Q: The target is a bacterial thiamine-binding protein domain-containing protein: MKMIIELSVIPIGAGTSLSEYVADVMRVIESSGLKYESHSMGTNIECGWDDVTPLVRKCHEALRAKGVERISTTVRISERTDKPYTMEGKMKSLGEKLNIG

The starting design is a 73-residue minibinder: GDDDDIIKIIIEDDDDEDDEEFEKEAEKKLKAAKEIADKLKDKDYEIELILKIGSGVDLDNVIKLVKNFFGLN

Predicted starting complex, target first:
Amino acid sequence: MKMIIELSVIPIGAGTSLSEYVADVMRVIESSGLKYESHSMGTNIECGWDDVTPLVRKCHEALRAKGVERISTTVRISERTDKPYTMEGKMKSLGEKLNIG
Amino acid sequence: GDDDDIIKIIIEDDDDEDDEEFEKEAEKKLKAAKEIADKLKDKDYEIELILKIGSGVDLDNVIKLVKNFFGLN
Repeated sequence: MKMIIELSVIPIGAGTSLSEYVADVMRVIESSGLKYESHSMGTNIECGWDDVTPLVRKCHEALRAKGVERISTTVRISERTDKPYTMEGKMKSLGEKLNIG
Repeated sequence: GDDDDIIKIIIEDDDDEDDEEFEKEAEKKLKAAKEIADKLKDKDYEIELILKIGSGVDLDNVIKLVKNFFGLN
């Protein structure tokens, strides 16, 4: 089953090397073969649940290989219980938030 | 239906937390979310999961917990 996730991988304390690290993360995403679309807040990726962990792990490994010690990663995953969710057929519901603290 | 119910689950960790503490927090929050989902038993809903993690966290067990709690593939 496919879904759309939003992935943001940010090296902490990267200084002047940020553009290089962004390129490294994008190389990992490209190499995954998954359909993706980058934007200012991160990258939207069409994938299954089992794709998430190896993708994030490879992103972290690529940055660690360049000496990055601290990484802040956000994965936003949205899944409907009744329909597949794709970037081309994205469906938005007016939200009643049920917050889980 | 085509209801607008969204169950939002936020699981945050810092860079130094080990996998076991993250998984324990995740299970606690997922259990609470499942109770809310049970109240929506006749409705379609969307799960919005936000994972904020550092470099040392392996998400495999958390993803398995999500799939198990909500019957996802």

How does it sit?

A: All structures and outcomes here are computed, not measured. The binder's second strand and adjoining loop, from Tyr45 to Ile53, pair backbone to backbone with the target's Thr73 to Thr81. Its second helix lies against target Trp49, Thr53 and Val56, and salt bridges reach target Asp50, Arg57, Arg70 and Arg76. This design is the initial template, meaning the best so far, on which each variant is built and against which it is judged.

Q: What does Asp16→Asn/Asp58→Val do?

A: Both are binder loop residues: Asp16 has no stable partner, while Asp58 forms a salt bridge with target Arg57. Predicted affinity falls. Neither replacement holds a contact, and the lost charge pair may contribute.

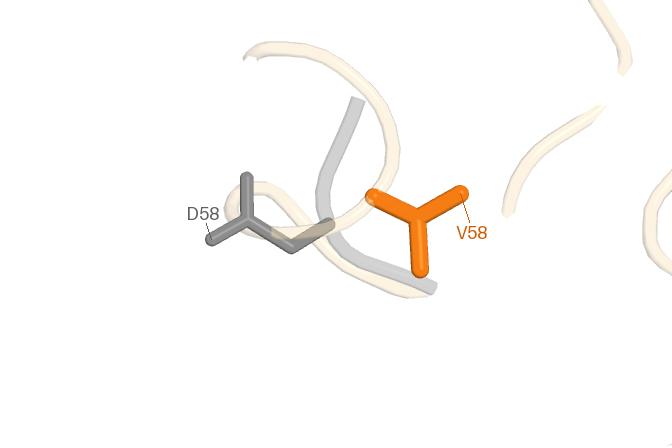
Asp58→Val with the old binder overlaid on the new pose, old side chain gray and new orange; target residues, blue in these close-ups, are too distant to appear. Dashes in these pictures mark polar contacts in a single prediction; the text goes by what most predictions agree on, which may be fewer bonds.

Q: And Ile10→Met/Asp15→Arg/Ile63→Val?

A: Ile10, in the first strand, is off the interface, loop residue Asp15 pairs with target Arg70, and Ile63, in the second helix, rests on target Trp49. Predicted affinity is essentially unchanged. Val63 still reaches Trp49, and the vanished Arg70 bridge seems dispensable.

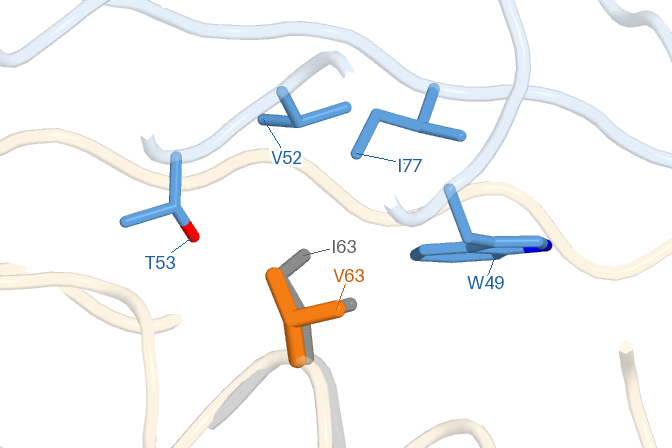
Ile63→Val with target Trp49, Val52, Thr53 and Ile77.

Q: How about Tyr45→Trp/Ile50→Tyr?

A: Tyr45 lies against target Thr81 and hydrogen-bonds to it through the backbone; Ile50 leans on target Arg76. The variant is predicted to bind more weakly. Both new rings keep those contacts, while binder Glu46 trades target Ser78 for a salt bridge with Arg80. The contacts offer no clear explanation.

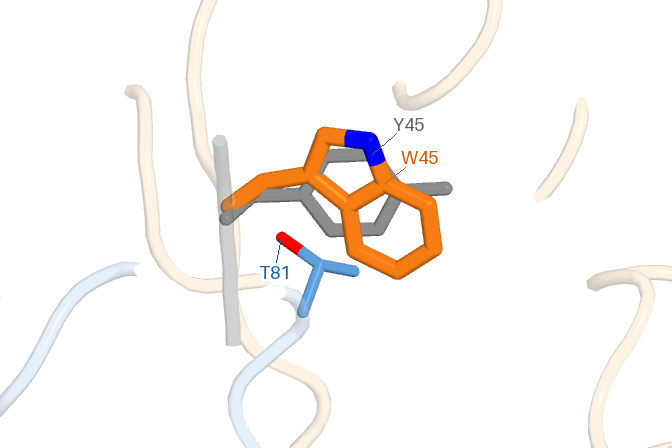
Tyr45→Trp with target Thr81, the old binder overlaid on the new pose.

Q: What happens with Ala32→Val/Glu48→Gln/Leu49→Phe?

A: Ala32, in the first helix, is away from the target. Glu48 forms a salt bridge with target Arg76, and Leu49 nestles against target Trp49 and Ile77, pairing with the latter's backbone. Predicted affinity drops sharply. The binder shifts, Gln48 makes a hydrogen bond instead of the bridge, and Phe49 loses the backbone pairing. Its bulky ring may pry the strands apart.

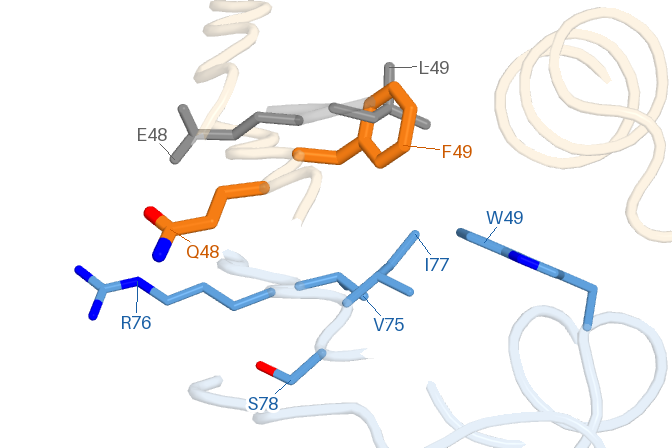
Leu49→Phe and Glu48→Gln with target Trp49, Arg76 and Ile77.

Q: And Tyr45→Met/Ile47→Asn/Lys67→Arg?

A: Tyr45 holds target Thr81, Ile47 pairs with the backbone of target Glu79, and helical Lys67 touches target Trp49 and Asp50. By the model, this variant is far less likely to bind. No reliable arrangement emerges. Asparagine favors strands less than isoleucine does, making it a suspect.

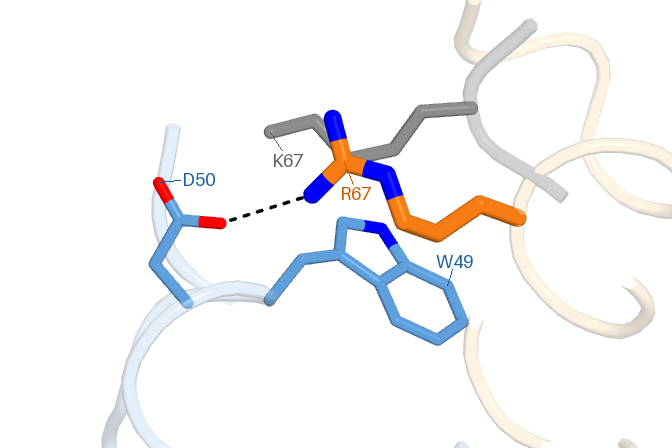
Lys67→Arg with target Trp49 and Asp50.

Q: What about Ile47→Asn/Ile63→Gln?

A: These isoleucines meet target Glu79 and Trp49, respectively. Predicted affinity decreases steeply, and the binder's placement is uncertain. Asn47 is common to this variant and the previous one, though polar Gln63 may also suit the tryptophan's surface poorly.

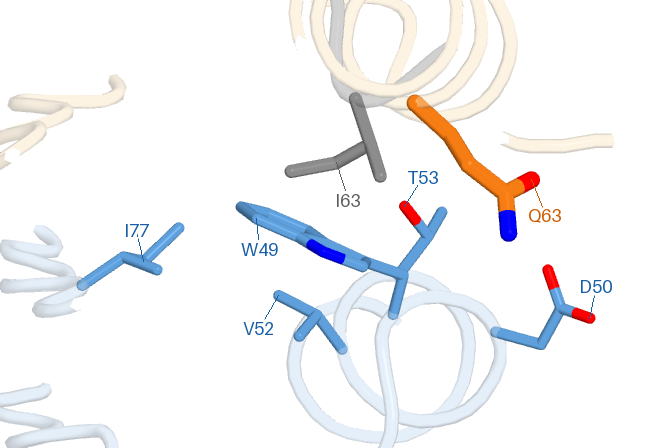
Ile63→Gln with target Trp49, Val52 and Thr53.

Q: How does Leu49→Arg/Asp58→Glu fare?

A: Leu49 sits against target Trp49 and Ile77, and Asp58 pairs with target Arg57. Binding is predicted to be much weaker, with no dependable model of the complex. A long, charged arginine probably fits badly among those nonpolar groups.

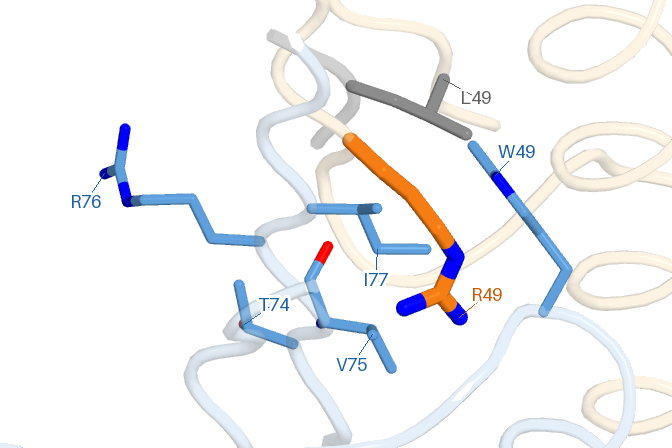
Leu49→Arg overlaid on the template's pose, with target Trp49 and Ile77.

Q: And Glu48→Pro/Leu51→Val/Leu59→Ala?

A: Glu48 engages target Arg76, Leu51 pairs with the backbone of target Val75, and helical Leu59 covers target Thr53 and Val56. Predicted affinity falls a long way, leaving no trustworthy pose. Proline lacks a backbone NH and could distort the strand, while alanine offers less nonpolar surface.

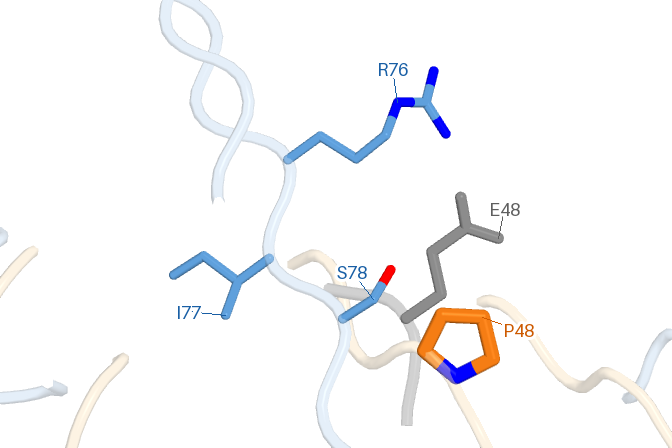
Glu48→Pro overlaid on the template's pose, with target Arg76, Ile77 and Ser78.

Q: What comes of Leu40→Ser/Ile53→Gly?

A: Leu40, in the first helix, has no target partner; Ile53 lies on target Thr73 and pairs with its backbone. Predicted affinity decreases. The strand slips two residues along the target: Gly53 now pairs with Ile71, Leu49 with Val75 and Ile47 with Ile77. Flexible glycine may fail to hold the alignment.

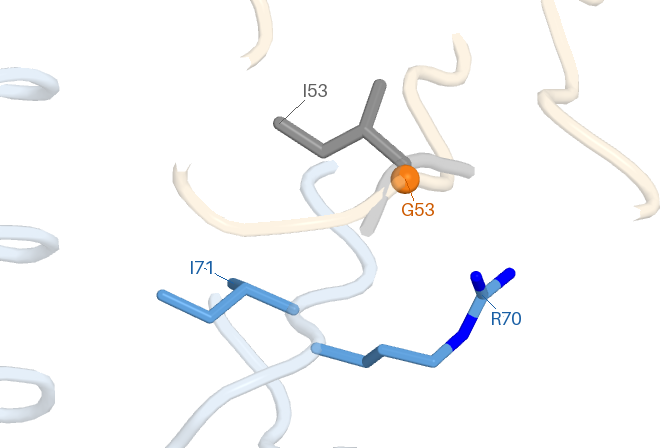
Ile53→Gly with target Arg70 and Ile71, the old binder overlaid on the new pose.

Q: And Tyr45→Pro/Leu51→Trp/Val66→Thr?

A: Tyr45 and Leu51 bond to the backbone of target Thr81 and Val75, and helical Val66 touches target Trp49. The model makes this variant less likely to bind. Trp51 keeps its pairing and Thr66 reaches both Trp49 and Ile77, but Pro45 only grazes target Glu79. Losing Thr81 plausibly loosens that end of the strand.

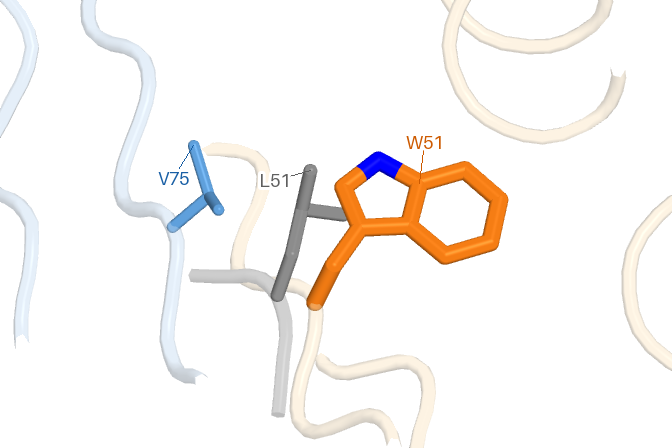
Leu51→Trp with target Val75.

Q: What does Glu48→Tyr/Ser55→Leu/Asn73→Ser do?

A: Glu48 pairs with target Arg76, loop residue Ser55 contacts target His60, Arg64 and Ile71, and terminal Asn73 brushes target Met1 and Trp49. Predicted affinity holds about level. In a shifted pose, Tyr48 rests on Arg76, Leu55 meets target Arg64 and Glu69, and Ser73 bonds to the backbone of target Trp49 and Asp50. These gains may offset the lost salt bridge and Thr81 pairing.

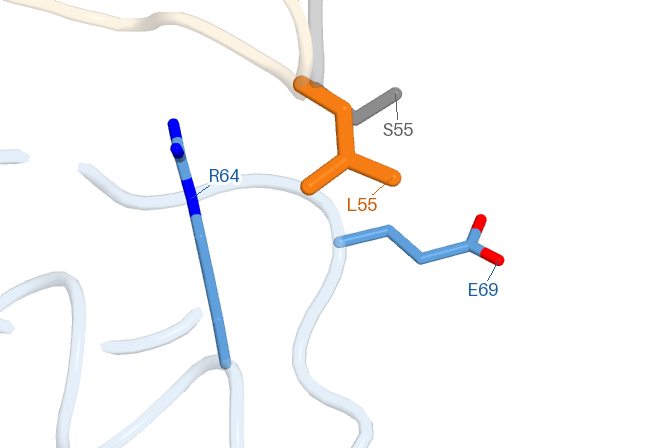
Ser55→Leu with target Arg64 and Glu69, the old binder overlaid on the new pose.

Q: How about Asp4→Thr/Lys29→Val?

A: Neither Asp4, in the opening loop, nor Lys29, in the first helix, has a lasting target contact. The prediction hardly changes. The pose moves, but Thr4 merely skims target Arg80 and Val29 stays off the interface.

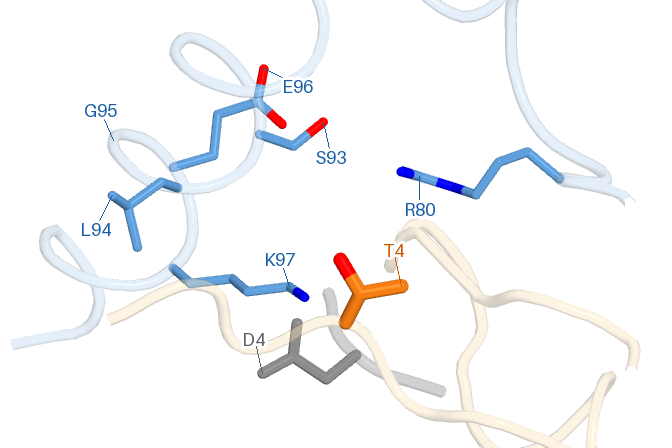
Asp4→Thr with target Arg80 and residues Ser93 to Lys97.

Q: And Glu46→Asp/Ile53→Val/Asp58→Glu?

A: Glu46 hydrogen-bonds to target Ser78 and touches Arg80, Ile53 meets target Thr73, and Asp58 pairs with target Arg57. The variant is predicted to bind far more weakly. The binder shifts and shorter Asp46 misses Ser78, yet Val53 and Glu58 keep their partners. So small a contact change leaves the size of the drop unexplained.

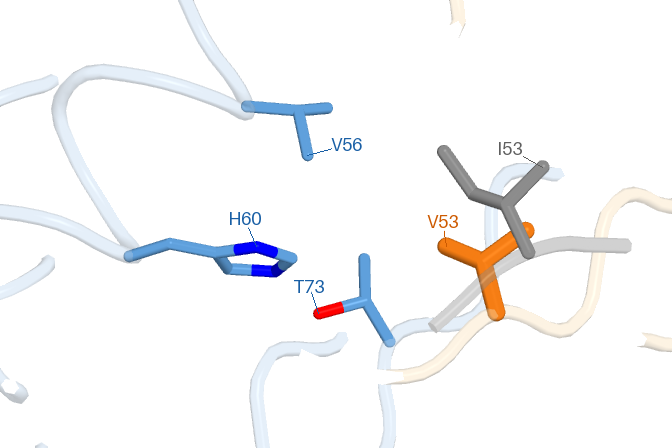
Ile53→Val with target Val56, His60 and Thr73.

Q: What happens with Asp4→Met/Leu49→Ala?

A: Asp4 has no regular partner, while Leu49 lies against target Trp49 and Ile77. Predicted affinity rises, and this variant becomes the template. Met4 settles on target Arg80 and Asp82. Ala49 keeps only its backbone bond to Ile77, and as the pose shifts, binder Phe70 comes onto Trp49. The smaller side chain may make room for that ring, consistent with the losses when phenylalanine or arginine occupies position 49. Neither swap is tested alone, however.

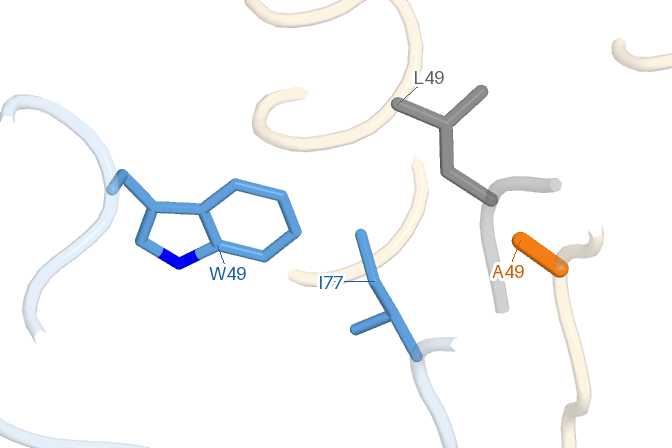
Leu49→Ala with target Trp49 and Ile77.

Q: And Ile53→Met/Lys67→Arg/Gly71→Glu?

A: In this template, Ile53 meets target Thr73, Lys67 touches target Trp49 without a salt bridge, and helical Gly71 has no partner. Tighter binding is predicted, so all three swaps join the template. Met53 preserves the Thr73 contacts, Arg67 keeps Trp49 and adds a bridge to target Asp50, and binder Ser55 settles against target His60. Glu71 makes no steady contact but may stabilize the helix. Credit cannot be divided, though the earlier loss involving Arg67 now looks more attributable to its companion swaps.

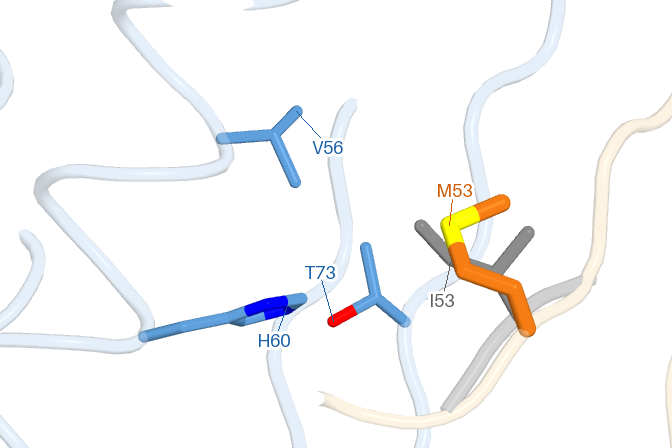
Ile53→Met with target Val56, His60 and Thr73.

Q: How does Asp58→Glu/Leu59→Glu/Phe70→Leu fare?

A: Asp58 now just grazes target Thr53, Leu59 covers target Val56, and Phe70, in the second helix, spans target Trp49, Ile77, Ser78 and Glu79. Predicted affinity plunges. Glu58 has no partner, Glu59 puts a charge against Val56, and Leu70 reaches only Trp49. Poorer nonpolar packing is a likely cause.

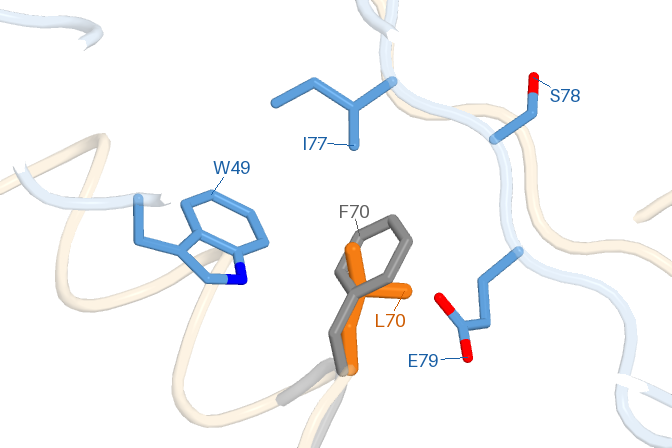
Phe70→Leu with target Trp49, Ile77, Ser78 and Glu79.

Q: What about Lys43→Tyr/Gly54→Phe/Phe70→Trp?

A: In the loops, Lys43 brushes target Thr81 and Gly54 brushes target His60 and Ile71; Phe70 lies between target Trp49 and the paired strand. By the model, binding becomes much less likely, and no convincing pose is found. Tryptophan may overfill the space, or the loop may need glycine's flexibility.

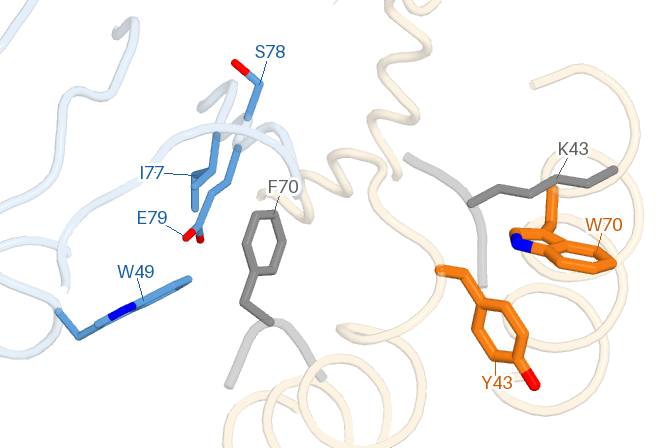
Phe70→Trp and Lys43→Tyr overlaid on the template's pose, with target Trp49, Ile77, Ser78 and Glu79.

Q: Which design is best overall?

A: The one carrying Asp4→Met/Leu49→Ala/Ile53→Met/Lys67→Arg/Gly71→Glu. It has a confidently modelled interface and is predicted to bind more tightly than the start: GDDMDIIKIIIEDDDDEDDEEFEKEAEKKLKAAKEIADKLKDKDYEIEAILKMGSGVDLDNVIKLVRNFFELN

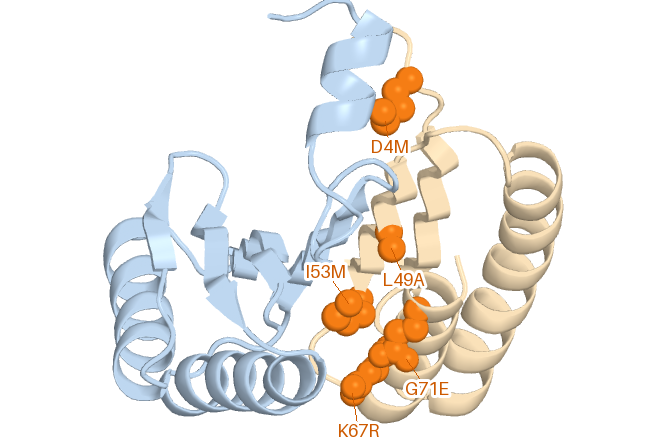
The final complex, with the target pale blue, the binder pale orange and side chains that differ from the start as orange spheres.

Q: What does this target want from a binder?

A: The predictions favor a strand paired with target Thr73 to Thr81 through binder Tyr45, Ile47, Ala49, Leu51 and Met53, with a small side chain at 49 and a long nonpolar one at 53. Alongside it, they favor a helix presenting Phe70, Val66 and Arg67 to target Trp49, with the arginine also reaching Asp50, and nonpolar Leu59 and Ile63 against target Val56 and Val52. At the edges, Met4 rests on target Arg80, Ser55 bonds to Arg64, and Glu48 pairs with Arg76, although that charge appears replaceable.

They disfavor proline, glycine or asparagine along the pairing stretch, bulk at 49, charge at 59, glutamate at 58 and replacing Phe70 with leucine or tryptophan. Because every variant combines swaps, each single-position preference remains an inference.